# Fitting a nanobody to a SnoaL-like protein

A leucine sits in a loop of our target, a SnoaL-like domain-containing protein from Paracoccaceae, near a helix rich in glutamate.

Target sequence: MSRLSMIDAWLNDVWGEGRLDRIDSLFATEAQANGLMPGLELRPEEFRELVPALRVHLRDIKITVLRHCETEDWLWTLLQIDGTAAQSGHHVCFNGQLAMRFEGDRIAEAYNNYDVIALFEEIELLPRDTIALCLSGESLA

Starting nanobody: QVQLVESGGALVQPGGSLRLSCAASGFTRSISAMRWYRQAPGKEREWVAGMIVIIDLRSYEDSVKGRFTISRDDARNTVYLQMNSLKPEDTAVYYCNVFNGGSYWGQGTQVTVSS

Both chains are numbered sequentially, without an antibody numbering scheme. All structures and binding changes here are predictions, not laboratory measurements. Each mutant of the nanobody is compared with the baseline, the best design so far.

## The glutamate-rich helix and its surroundings

Problem: What do S32->I, R35->Y, I55->L and F99->M do together?

Solution: They give a predicted loss, with no reliable pose. Binder R35 in CDR1 had formed a salt bridge with target E46 and a hydrogen bond to the target's E41 backbone. Tyrosine lacks that charge, a plausible but unisolated cause.

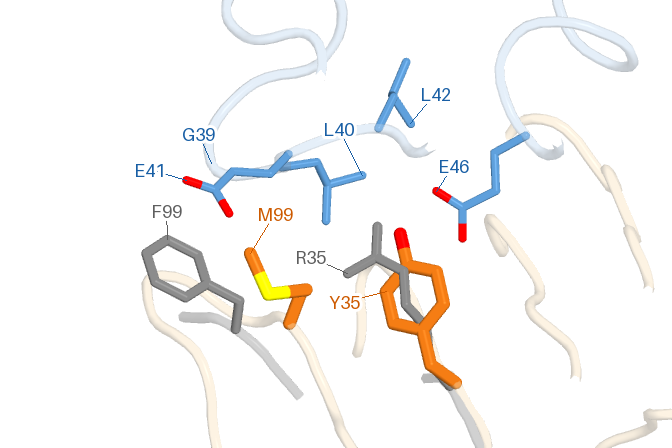
R35->Y and F99->M overlaid on the earlier pose near target G39, E41 and E46, with old side chains gray, new ones orange and target residues blue. Only one of the repeated predictions is pictured each time, with dashes for its possible hydrogen bonds; only those that persist from model to model count as bonds in the text.

Problem: How does CDR2 respond to I55->D, L57->A and R58->K?

Solution: Computed binding goes down, and the pose is uncertain. Binder L57 had rested against target E49 and L50. Alanine may be too short for that, while D55 could bring unwelcome charge toward an acidic helix.

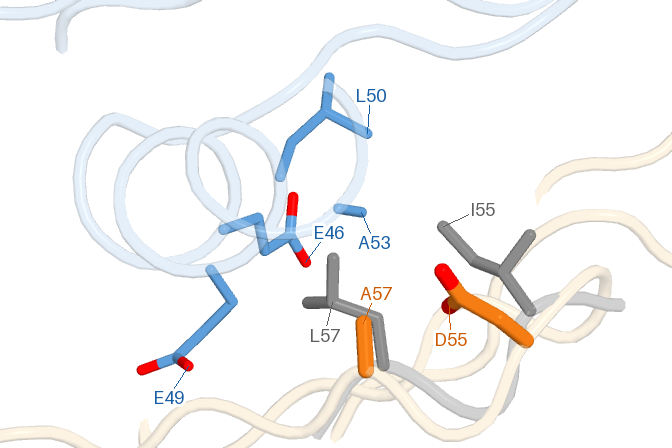
L57->A and I55->D overlaid on the earlier pose beside target E49 and L50.

Problem: What about L57->K alone?

Solution: It is predicted to impair binding, leaving no dependable pose. Lysine could in principle pair with target E49, but covering target L50 with a nonpolar side chain seems to matter more.

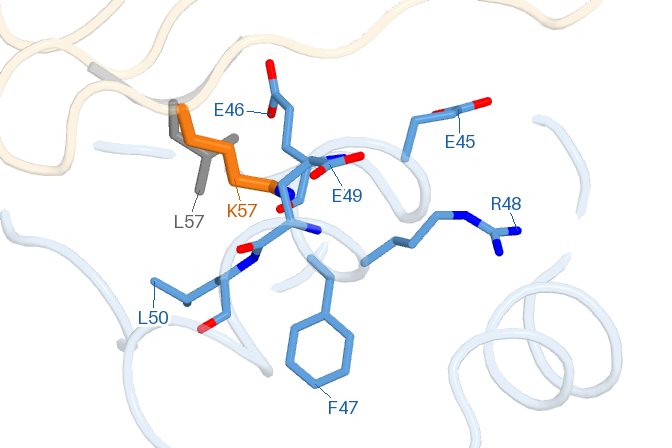
L57->K overlaid on the earlier pose near target E46, E49 and L50.

## The loop backbone

Problem: What happens with F99->Q in CDR3?

Solution: The mutant comes out ahead in the prediction and becomes the baseline. Phenylalanine only grazed target G39. Glutamine lies against target L40 and E41 and hydrogen-bonds to the E41 backbone, which probably explains the gain. Binder I54 also picks up target M37.

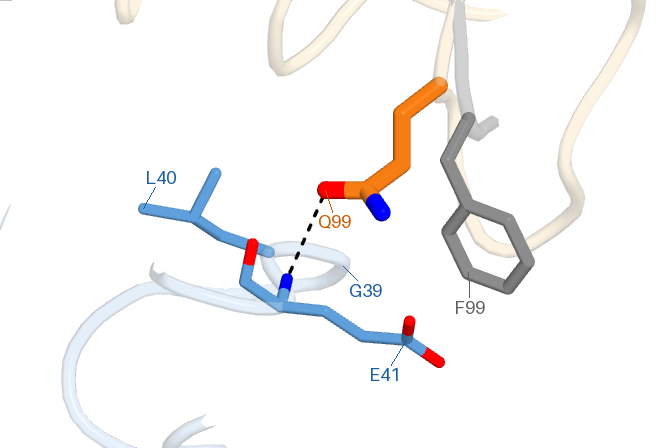
F99->Q beside target G39, L40 and E41.

Problem: How do S32->R, R35->S, G50->Y and L57->Q fare?

Solution: The predicted loss is large, with no convincing pose. In this baseline, binder S32 hydrogen-bonds to the backbone of target P38 and G39. The mutant replaces it, removes the salt-bridging arginine, makes position 57 polar and adds bulk near target E46. Any of these could contribute.

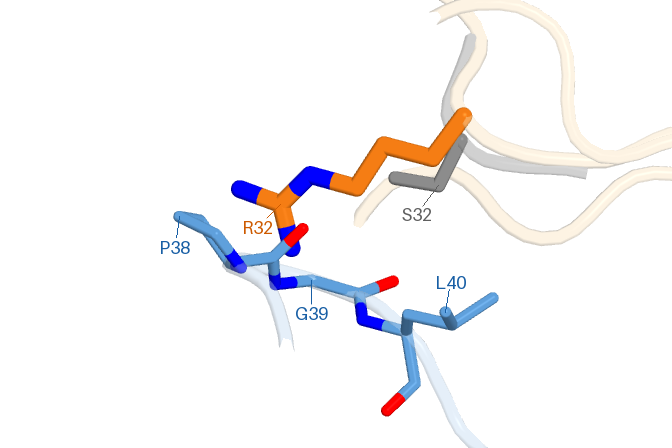
S32->R overlaid on the earlier pose near target P38, G39 and L40.

Problem: What follows from S32->G, I54->P, R58->L and N100->Q?

Solution: Computed binding goes up, and all four are carried forward. G32 gives up serine's hydrogen bonds, P54 leaves target M37, L58 still only brushes target E49, and Q100 has no stable partner. Binder R35 regains packing against target E46, but the contacts otherwise leave the gain unexplained.

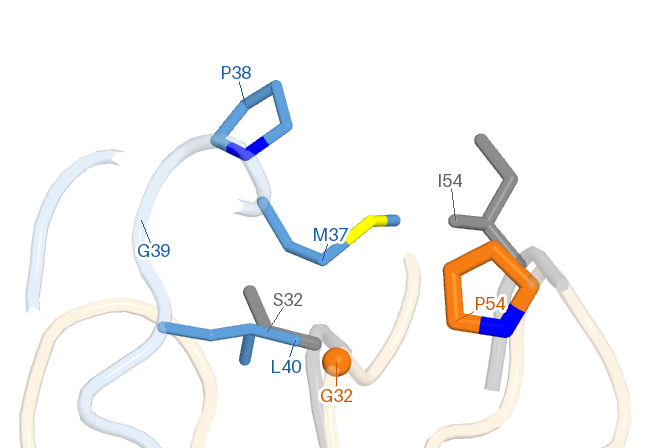
S32->G and I54->P near target M37, P38, G39 and L40.

## Where loop meets helix

Problem: What is the effect of R35->I, L57->I and G101->S?

Solution: The mutant scores far below the baseline in the prediction and has no clear pose. Isoleucine at 35 can offer neither a salt bridge to target E46 nor a side-chain hydrogen bond to target E41, making it the likeliest culprit.

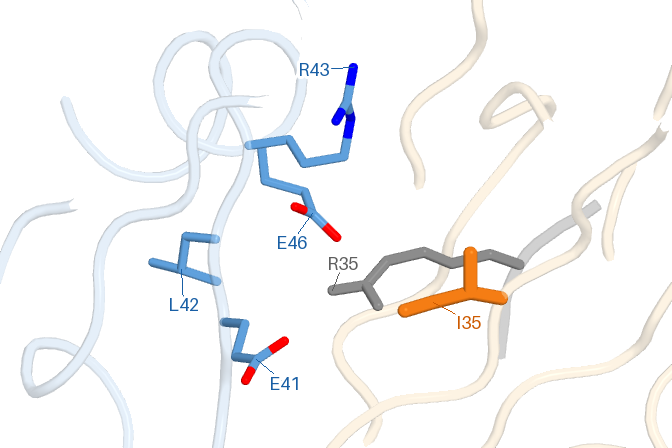
R35->I near target E41, R43 and E46.

Problem: How about A33->G, R35->K, I52->L and S59->G?

Solution: Computed binding falls sharply, and the pose is unresolved. Lysine keeps the charge but lacks arginine's forked hydrogen-bonding tip. Leucine reshapes a side chain that met target L40, L42 and E46, while the glycines trim contacts with L40 and E46. These effects cannot be separated.

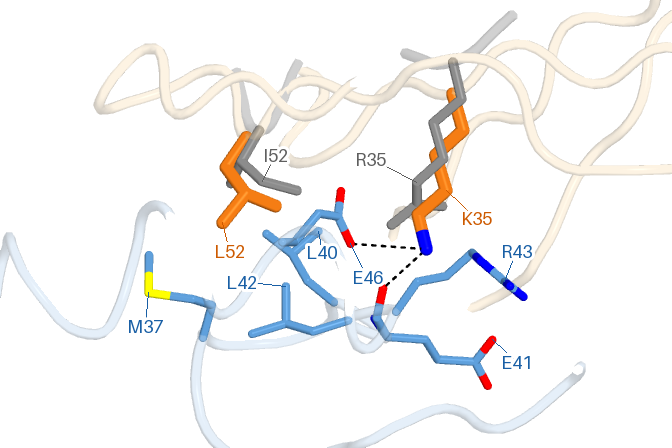
R35->K and I52->L among target L40, E41, L42 and E46.

## Around the loop leucines

Problem: What do G32->F, L58->H and Q99->N change?

Solution: They bring a large predicted loss and no trustworthy pose. Asparagine may fall short of the target E41 backbone that glutamine reached, or phenylalanine may crowd target L40.

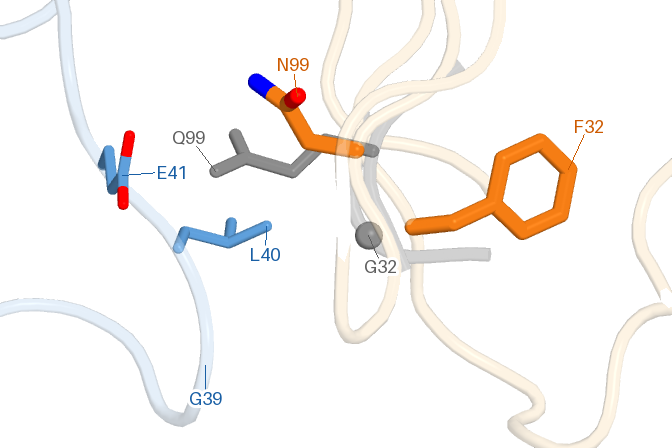
Q99->N and G32->F overlaid on the earlier pose near target G39, L40 and E41.

Problem: How does Q99->Y do alone?

Solution: It is predicted to impair binding greatly. Tyrosine packs against target G39, L40 and E41, but the backbone hydrogen bond disappears. Ring packing apparently cannot replace it.

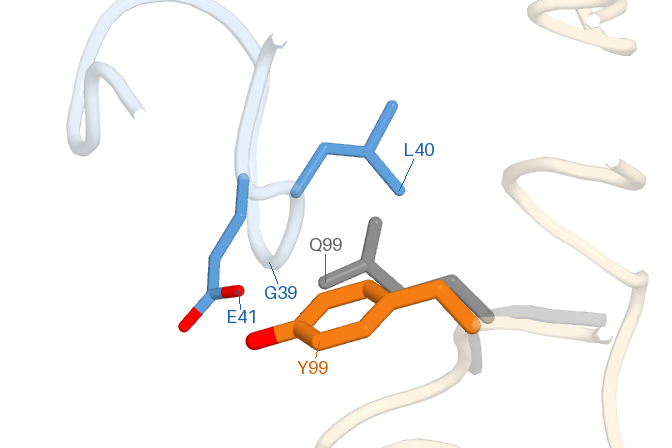
Q99->Y beside target G39, L40 and E41.

Problem: What comes of I52->H, I55->T and G101->D?

Solution: This mutant comes out far behind in the prediction, without a settled pose. Binder I52 had touched both loop leucines, and I55 now packed against target M37. Both replacements are more polar, probably a poor match for that greasy surface.

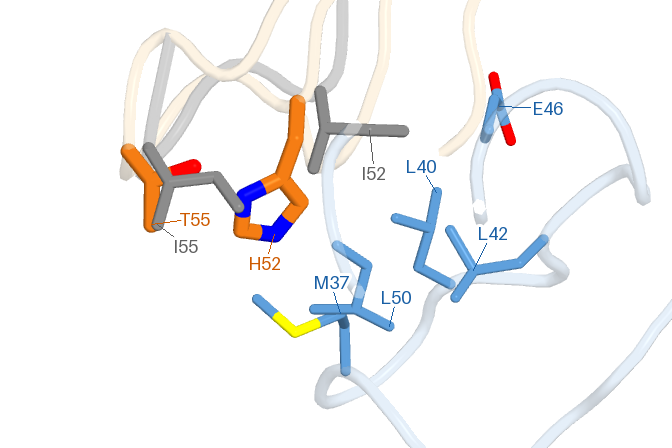
I52->H and I55->T near target M37, L40 and L42.

Problem: And I52->H by itself?

Solution: Computed binding again drops steeply, with no reliable pose, so this mutation suffices for a large loss. A flat, polar ring seems unsuited to the spot isoleucine fills against target L40 and L42.

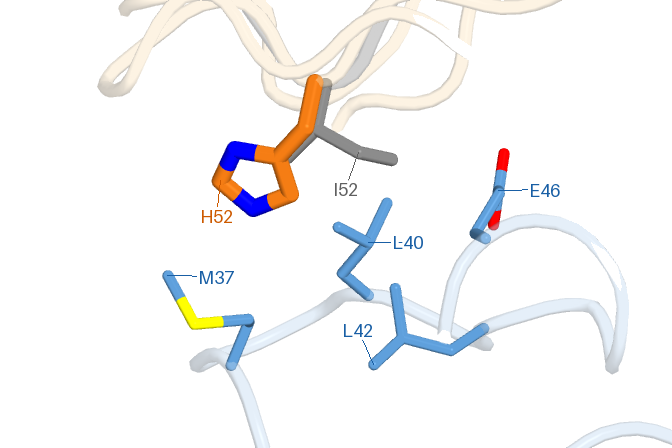
I52->H near target L40, L42 and E46.

## The helix face

Problem: How do A33->R, R35->K, L57->F and L58->Y perform?

Solution: A large loss is predicted, and the pose is doubtful. Arginine adds bulk and charge beside target L40, lysine alters the partner of target E46, and phenylalanine may fit target E49 and L50 poorly. None is tested separately.

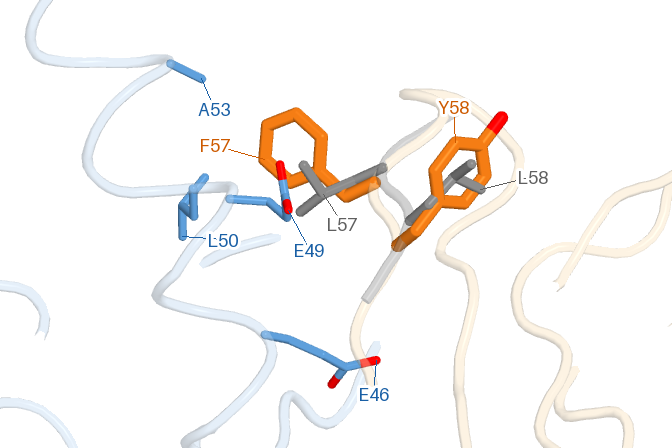
L57->F and L58->Y near target E49, L50 and A53.

Problem: What about S30->R, L57->M and Q99->Y?

Solution: The mutant scores below the baseline in the prediction. Y99 again lacks the hydrogen bond to target E41, the probable cost. M57 retains target E49 and L50 and adds E46, while binder R35 shifts its packing from target E46 to R43. Position 30 makes no lasting contact either way.

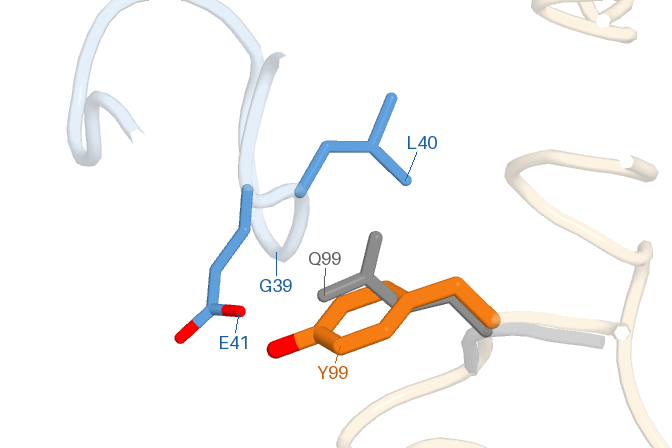
Q99->Y near target G39, L40 and E41.

Problem: What results from R29->L, L57->I and G101->Q?

Solution: A predicted gain makes this the new baseline. I57 keeps leucine's contacts with target E49 and L50, whereas L29 and Q101 have no steady partners. Binder S59 gains target E45, while I52 loses packing on target L40 and E46, and Q99 on E41. These shifts do not clearly explain the gain, but they do show that I57 is tolerated with R35 present.

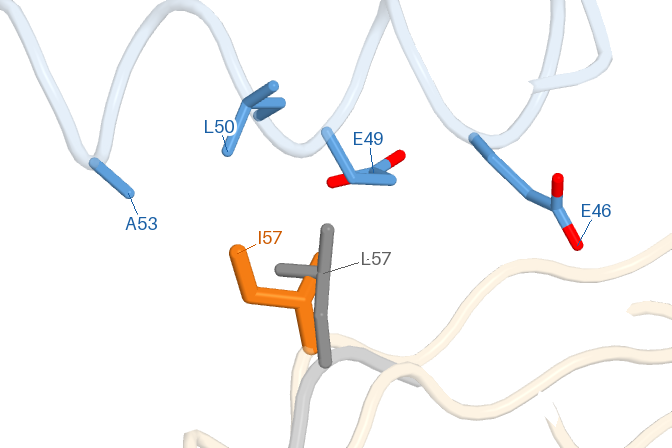
L57->I near target E49, L50 and A53.

## The whole interface

The best design carries R29->L, S32->G, I54->P, L57->I, R58->L, F99->Q, N100->Q and G101->Q. It scores far above the start in the prediction, with a moderately confident interface.

Final nanobody: QVQLVESGGALVQPGGSLRLSCAASGFTLSIGAMRWYRQAPGKEREWVAGMIVPIDILSYEDSVKGRFTISRDDARNTVYLQMNSLKPEDTAVYYCNVQQQGSYWGQGTQVTVSS

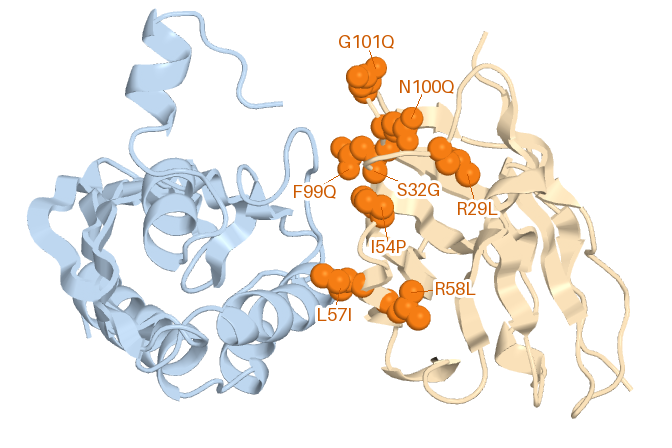
The final complex, with the target pale blue, the binder pale orange and mutated side chains as orange spheres.

The predictions favor polar partners for the target's E41 backbone: glutamine at binder position 99 and arginine at 35, which also pairs with target E46. Every mutant lacking R35 scores lower, though each carries other mutations too.

They also favor aliphatic side chains against the target's leucines: binder A33 at L40, I52 at L42, and isoleucine or leucine at 57 over E49 and L50. Binder W47 against target R43 and E45, and S59 against E45 and E46, complete the modelled interface. The clearest choices to avoid are histidine at 52, lysine at 57 and an aromatic ring in place of glutamine at 99.